# Substitutions in a minibinder against a Sphingobacterium PepSY-like protein

The target is a beta-lactamase-inhibitor-like PepSY-like domain-containing protein from Sphingobacterium.

Target sequence: MFWYKQHKYSVFKAIGILSLASALFSCTSTDTSTKGQVKLFDLPSFFQSEIKRLKKINPTITKTVRKDSISEVKQIKIDNWDTELSSFVSTDINKPAYDGFVDVDSVDNLVTYTVTSPDLDLSCIQILYKNEKVSDVIIERKVKNSLYNTTEFLEYRKDDSYTVEKNQSVIAVGDNYYKIEGKF

Starting minibinder: SDEIKQKAKIFMAKLISERAENKDPDESPEEIKEFRKEVEENLELQRPFFSEEEFKQFKKDAMSFFNDNFGQ

Co-folded model of the target and the binder:
């Protein structure tokens, strides 16, 4: 049984959507730092609420999956939104490990959380508000150590799309790339 | 030596990568726990080649890689 012929995975056709421009959403370093006494944006609760809403709507989406050089597109209903958005739900900037390592910047309707410790895998969260409601959430994770490095970008655009993109480089093994896009 | 330490790092990277490439999306939590134990046991076999502080960092790096691929 080949790894990419797994029963639960759909084989998607290539879509020429370039992800490079979306990866330019970089965090700025700011000097605005508050102690973790204030609850920062509660990503787990936000995404649990979005998952609940998406389960009720049960939309047919256009899902694009790219793994290295193979890309597929399918129109499907998602069987389990908990699994589909698990990377978003598991991101929690309020964990004690982040206490003292989060700079917060708020300019206009964009809130940026920058993680200042290179030892932590979460590097940045950006939340865009429109009409005082969350419109876009961007999450960036970066890990670099003696065995490997990973850059992961997560983007959720309410009522529009979600994206999970991962680049990984492993010593002596090589690079892996995958990208999942769901268009509502 | 640095060469032996590098070979140990490459060995662990290959062990975790090959298992991740062959991961069944329906794998049970028990199967993942069994592989985690295998990774930790293989790390302990490398311990004599490192100082205590070097090994602590090596284990941290390897388990970070494991968690990034297996969600632990």
């Amino acid at each position: 049984m080949f790894w990419y012929k797994q029963h639960k995975y759909s084989v998607f056709k290539a879509i020429g959507i370039l992800s490079l421009a979306s990866a330019l959403f970089s965090c700025t370093s700011t000097d605005t730092s508050t102690k973790g006494q204030v609850k920062l944006f509660d990503l787990p609760s936000f995404f649990q609420s979005e998952i609940k809403r998406l389960k009720k709507i049960n939309p047919t989406i256009t899902k694009t999956v790219r793994k290295d050089s193979i890309s597929e597109v399918k129109q499907i209903k998602i069987d389990n939104w908990d699994t589909e958005l698990s990377s978003f739900v598991s991101t929690d900037i309020n964990k004690p490990a982040y206490d003292g390592f989060v700079d917060v910047d708020s300019v206009d309707n964009l809130v940026t959380y920058t993680v200042t410790s290179p030892d932590l895998d979460l590097s940045c969260i950006q939340i865009l508000y429109k009409n005082e409601k969350v419109s876009d959430v961007i999450i960036e994770r970066k890990v670099k150590n003696s065995l490997y490095n990973t850059t992961e970008f997560l983007e959720y655009r309410k009522d529009d799309s979600y994206t999970v993109e991962k680049n990984q480089s492993v010593i002596a093994v090589g690079d892996n790339y995958y990208k999942i896009e769901g268009k509502f | 030596s640095d060469e032996i330490k590098q070979k140990a790092k490459i060995f662990m990277a290959k062990l975790i990568s090959e298992r991740a490439e062959n991961k069944d999306p329906d794998e049970s939590p028990e199967e993942i726990k069994e592989f985690r134990k295998e990774v930790e046991e293989n790390l302990e076999l490398q311990r004599p080649f490192f100082s205590e502080e070097e090994f602590k960092q090596f284990k941290k790096d390897a388990m970070s890689f494991f968690n990034d691929n297996f969600g632990q």

Every structure and outcome here is a model's computed prediction of binding, and none is measured.

## Helix 1 and the target's I171 loop

Let's begin with A13S. In helix 1 of the binder, A13 rests against the target's I171. The variant scores far below its parent, the starting design, and the model can no longer place it reliably. Serine adds only a hydroxyl, so the likely trouble is a polar group in a snug, greasy spot with no hydrogen-bond partner.

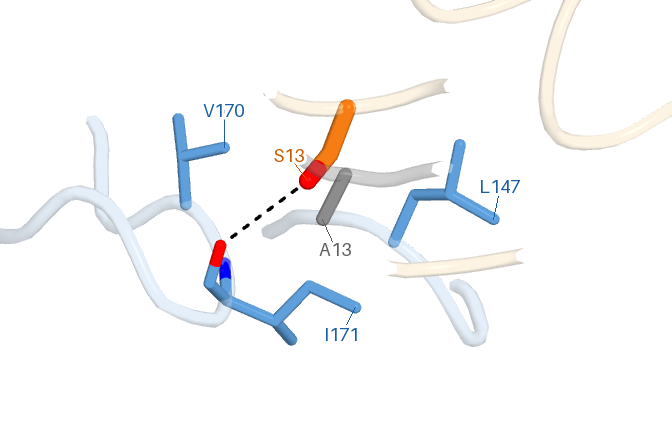
A13S beside target L147, V170 and I171, with the old side chain in gray, the new one in orange and the target's residues in blue. Here and below, any dashes link polar atoms that lie close in one sampled model; the text counts only contacts that most of the models share.

One turn back along the helix, we try I10L. The binder's I10 lies against target I171 and A172. By the model, this variant is far less likely to bind, and it has no dependable docked position. Both side chains are hydrophobic and equal in size, which suggests that shape matters: isoleucine branches next to the backbone, leucine one carbon farther out.

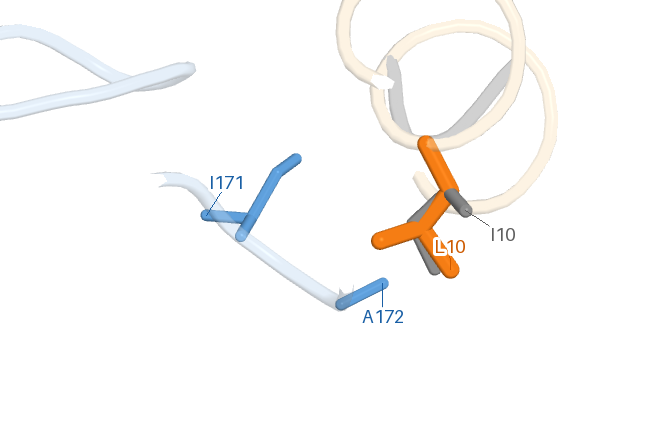
I10L near target I171 and A172, with the variant laid onto the parent's pose.

## Helix 3 and the target's N145 to Y148 stretch

Now take D61N+F65I, both in binder helix 3. D61 leans on target N145, makes a backbone hydrogen bond with it, and hydrogen-bonds to S146, including its backbone. F65 covers target Y148 and V170. The pair scores far below the parent, leaving the model unsure how the proteins meet. Losing either the carboxylate or the ring could be responsible, and this variant cannot separate them.

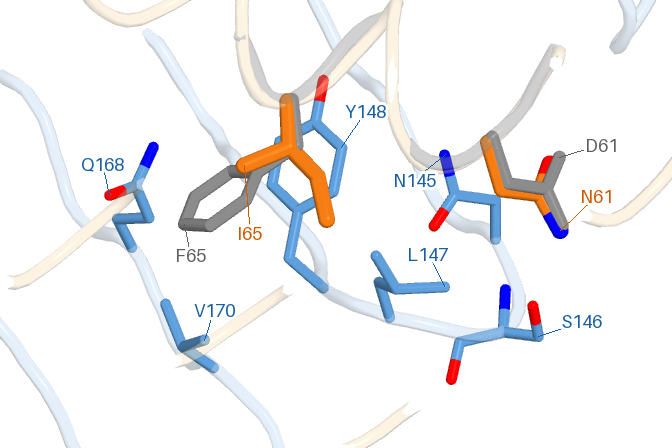
D61N+F65I among target N145, S146, L147, Y148, Q168 and V170, with the variant laid onto the parent's pose.

P25E+D61N combines the same change at the N145 and S146 contact with one at P25, a binder loop residue with no lasting target contact. The result is far below the parent, again with no trustworthy placement. D61N is the shared suspect, since asparagine lacks the charge and trades an accepting oxygen for a donor group. It is never tested alone, though, and removing a proline could also unsettle the loop.

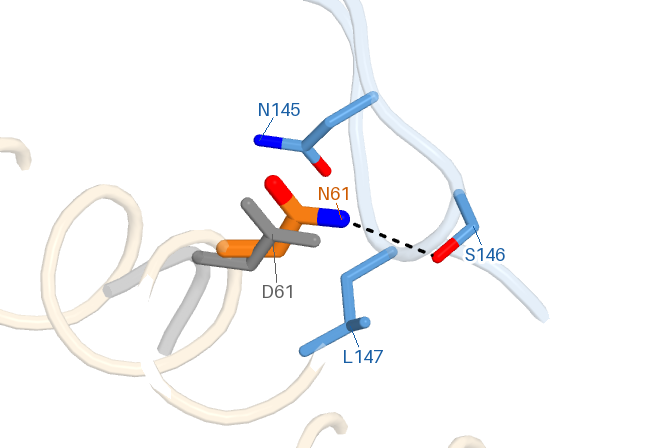
The D61N substitution beside target N145, S146 and L147.

## The rim and positions beyond it

With E21M we return to binder helix 1, where E21 only grazes target K67 and N176. The variant scores about level with the parent, which we keep. Methionine just brushes K67. Apparently the glutamate's charge contributes little, and a flexible hydrophobic chain finds little to hold.

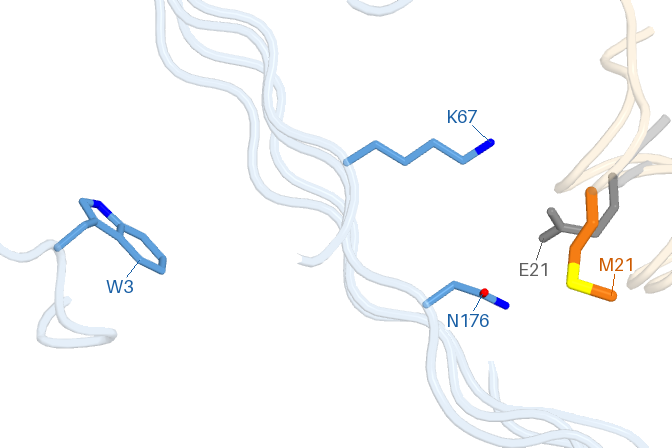
E21M with target W3, K67 and N176.

What about A62G? This alanine in binder helix 3 makes only glancing contact with target L147. The model finds the variant about as likely to bind, so the parent stays. Glycine still skims L147, while binder D68 gains packing against target T150 and binder D61 loses its backbone hydrogen bond to target N145. The methyl group seems dispensable.

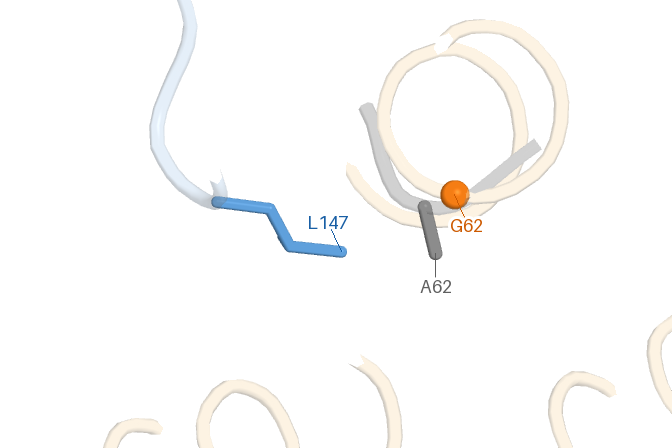
A62G next to target L147.

D24T changes a binder loop residue that has no regular contact with the target. The score is essentially unchanged, and we leave the substitution behind. Threonine makes no regular contact either, consistent with a position that has little part in the interface.

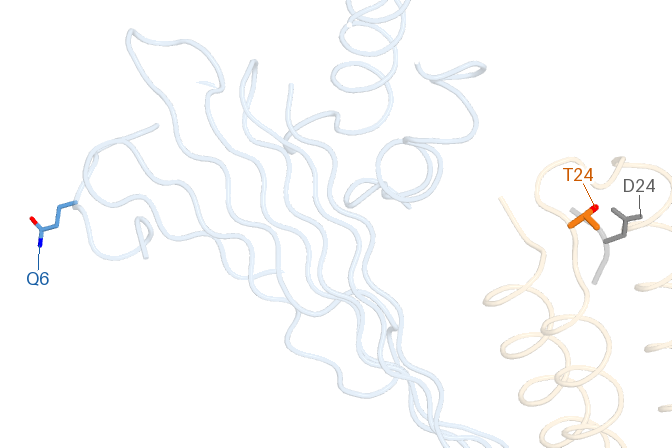
D24T with target Q6.

L45K sits in binder helix 2, where the leucine also has no persistent target contact. This variant scores above the parent and becomes the new parent. The lysine stays clear of the target too, so the contacts do not explain the gain. An effect on the binder's own fold or surface charge is possible.

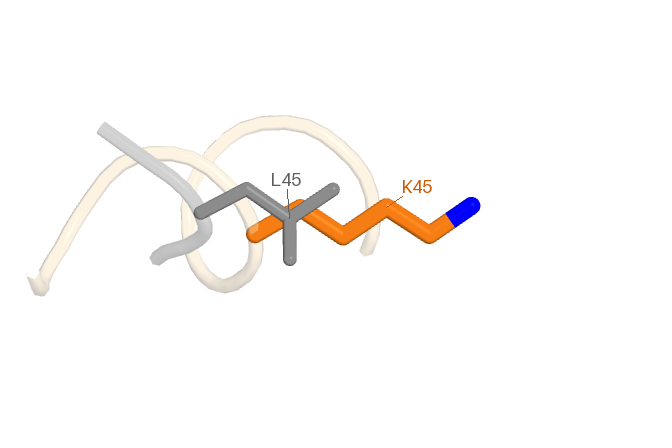
L45K, with no target residue close enough to be drawn.

## The surface around target L147, Y148 and V170

On that background we try A62L, replacing the binder alanine that skims target L147. The variant is much less likely to bind, by the model. Leucine does press against L147, but the whole pose moves: binder K9 loses contact with target S146, and binder D61 loses its hydrogen bond to the S146 backbone. Since glycine is tolerated, the likely limit is space, with leucine making its new contact by displacing the binder.

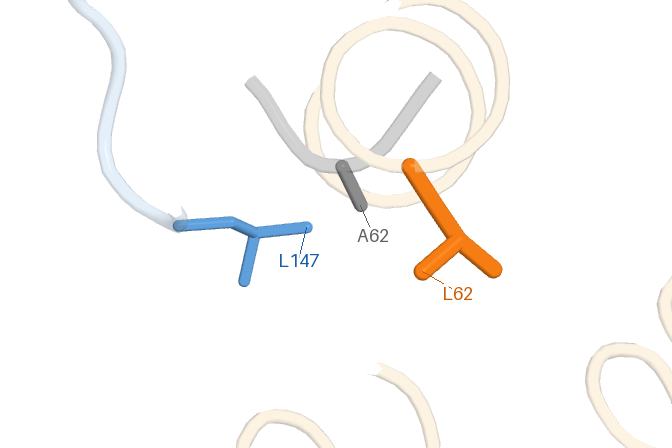
A62L next to target L147.

Next comes F65L, at the binder phenylalanine lying over target Y148 and V170. It scores above the parent, and we carry it forward with L45K. Leucine keeps both contacts. In addition, binder S64 now nestles against target Y148, and binder N69 hydrogen-bonds to target Q168. A side chain smaller than the ring may let helix 3 settle more closely while still covering the hydrophobic patch.

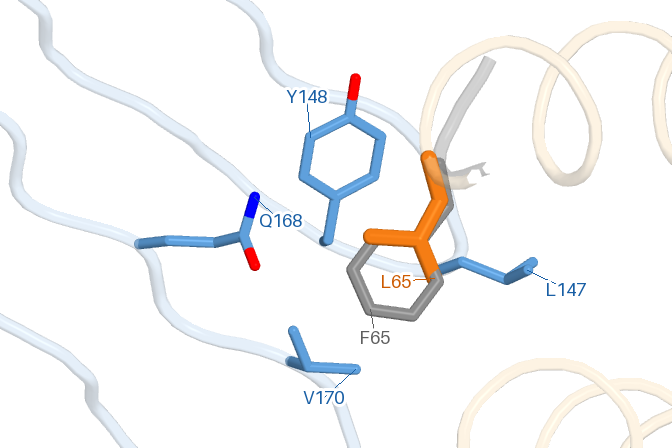
F65L among target L147, Y148, Q168 and V170.

## Helix 1 and the target's Q168 to N176 stretch

K7R+E21W makes two substitutions in binder helix 1. K7 has no sustained target contact, and E21 just reaches target N176. By the model, this variant is more likely to bind, and both substitutions join the parent.

R7 still makes no sustained contact. W21, however, spreads across target Q168, V170, V173, G174, D175 and N176, and hydrogen-bonds to Q168. Nearby, binder K14 picks up target V173, binder S17 moves from V173 to V170, and binder D61 gains contact with target L147. Tryptophan offers a broad, flat ring and a hydrogen-bond donor, both missing from the methionine tried earlier. That makes it the more plausible contributor, although neither substitution is isolated.

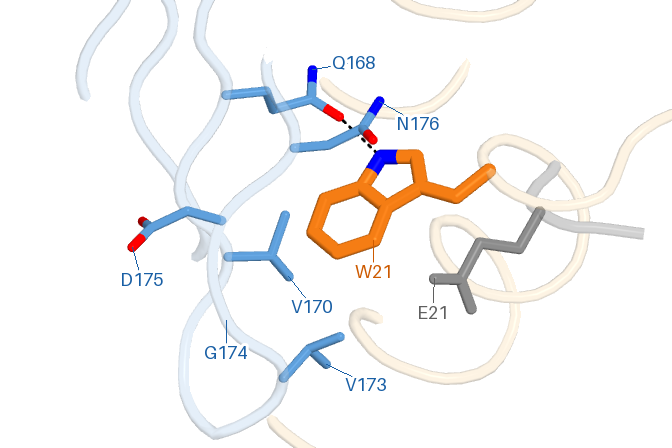
E21W with target Q168, V170, V173, G174, D175 and N176.

## Helix 3 and the target's Y148

L65W puts a tryptophan where the binder's leucine meets target Y148 and V170. The variant scores below the parent. W65 keeps those contacts and reaches target Q168, but binder W21 loses its packing against that same residue. Binder S17 slips back from target V170 to V173, and binder D61 gives up its backbone hydrogen bond to target N145. The large ring probably crowds its neighbours, in keeping with leucine outscoring phenylalanine here.

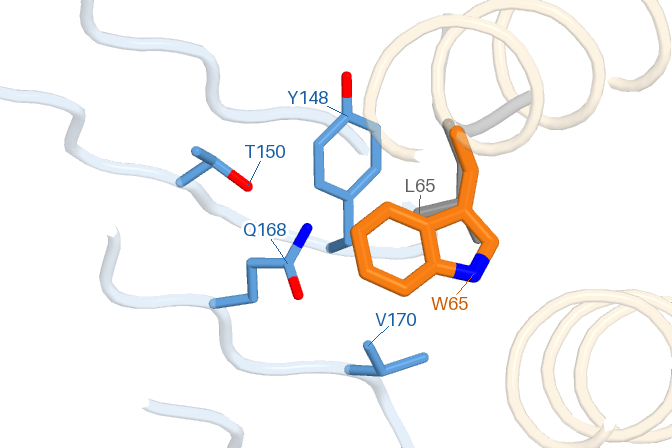
L65W among target Y148, T150, Q168 and V170.

L65I changes that same binder leucine, over target Y148 and V170, to its isomer. Here the model's score falls far below the parent's. Isoleucine contacts target L147 and Y148 but lets go of V170. Binder A13 loses target I171, and binder S64 loses its hydrogen bonds to target Y148. New bonds from binder S64 to target N145 and from binder D68 to target Y148 evidently do not compensate.

Branching beside the backbone may keep isoleucine from spanning the patch as the other side chains do. This also makes F65I a credible contributor to the earlier D61N+F65I result.

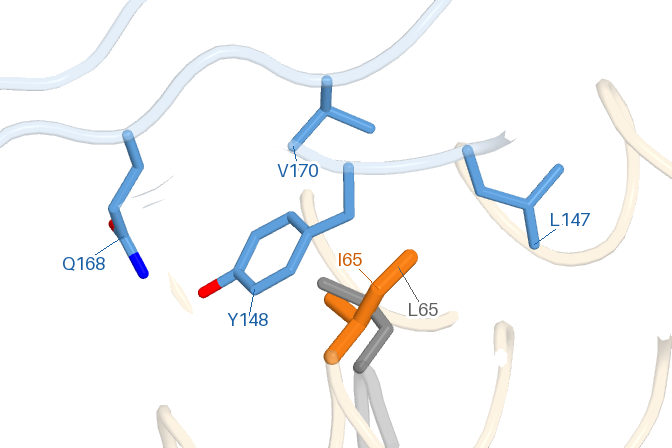
L65I among target L147, Y148, Q168 and V170.

## The contacts at target I171 and Y148

A13D places an aspartate where the binder's alanine meets target I171. The variant is far less likely to bind, according to the model, which finds no convincing arrangement for the complex. Burying a charge against a hydrophobic side chain is costly. Serine and aspartate are both larger and more polar than alanine, so crowding and polarity may each play a part.

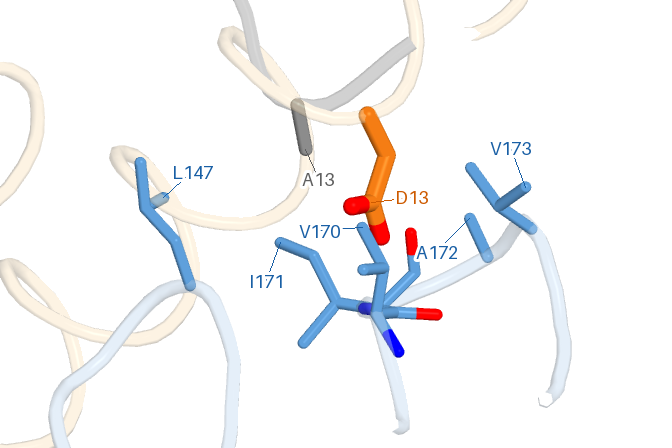
A13D near target L147, V170, I171, A172 and V173, with the variant laid onto the parent's pose.

Consider S64Y, in binder helix 3. S64 sits against target Y148 and hydrogen-bonds to it, including through the backbone. The variant scores below the parent, so we retain serine. Tyrosine keeps the backbone bond, lies against target V143 and Y148, and hydrogen-bonds to target D121, but serine's other bond to Y148 is gone.

Elsewhere, binder A13 gains target L147 and binder D68 bonds to target Y148, while binder W21 loses its packing with target Q168 and binder D61 loses L147. The bulky ring appears to disturb a fit that suits a small hydroxyl.

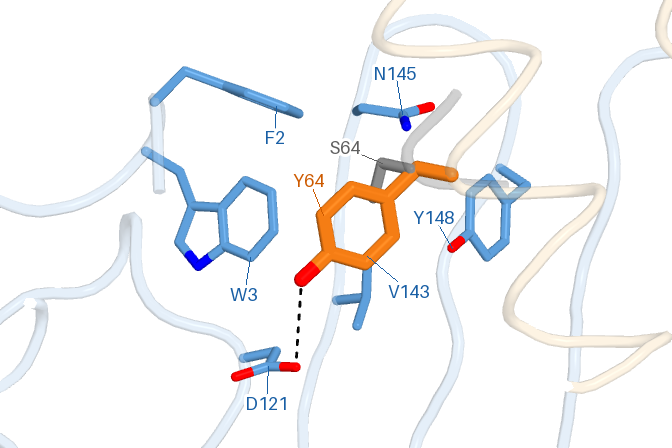
S64Y with target D121, V143, N145 and Y148.

## What this target wants from a binder

The best design carries K7R+E21W+L45K+F65L. It scores far above the starting design, and the model is confident in its interface.

Final sequence: SDEIKQRAKIFMAKLISERAWNKDPDESPEEIKEFRKEVEENLEKQRPFFSEEEFKQFKKDAMSLFNDNFGQ

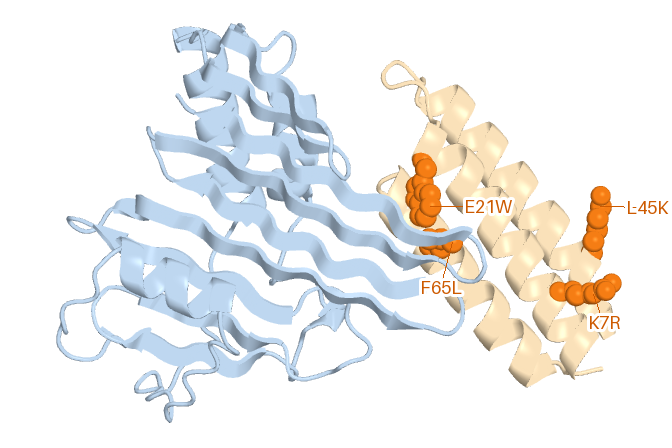
The whole final complex, with the target in pale blue, the binder in pale orange and the side chains that differ from the start as orange spheres.

On binder helix 1, the predictions favor closely matched hydrophobic shapes: isoleucine at 10 against target I171 and A172, and alanine at 13 against I171. They favor tryptophan at 21, lying along the target's Q168 to N176 stretch, with the caveat that it arrives together with R7. Binder K9, K14 and S17 add contacts with target L147, V173 and V170, respectively, but are never varied.

On binder helix 3, they favor leucine at 65 over target Y148 and V170, a small hydrogen-bonding serine at 64 beside Y148, and alanine or glycine at 62 beside L147. Aspartate at 61, bonded to target N145 and S146, looks worth keeping, though the evidence comes only from paired substitutions.

The rest of that helix's interface is untested. Binder F58 rests on target L147, and binder N69 bonds to target Q168. Binder D68 forms a salt bridge with target K166 and hydrogen-bonds to T150 and Q168, despite the like charge of target E152 nearby. Away from the interface, the model prefers lysine at binder position 45 for reasons the contacts do not reveal.

The predictions argue against polar residues at binder position 13, bulk at 62 and 64, and aromatic rings at 65. They also warn against treating leucine and isoleucine as interchangeable: position 10 prefers isoleucine, and position 65 prefers leucine.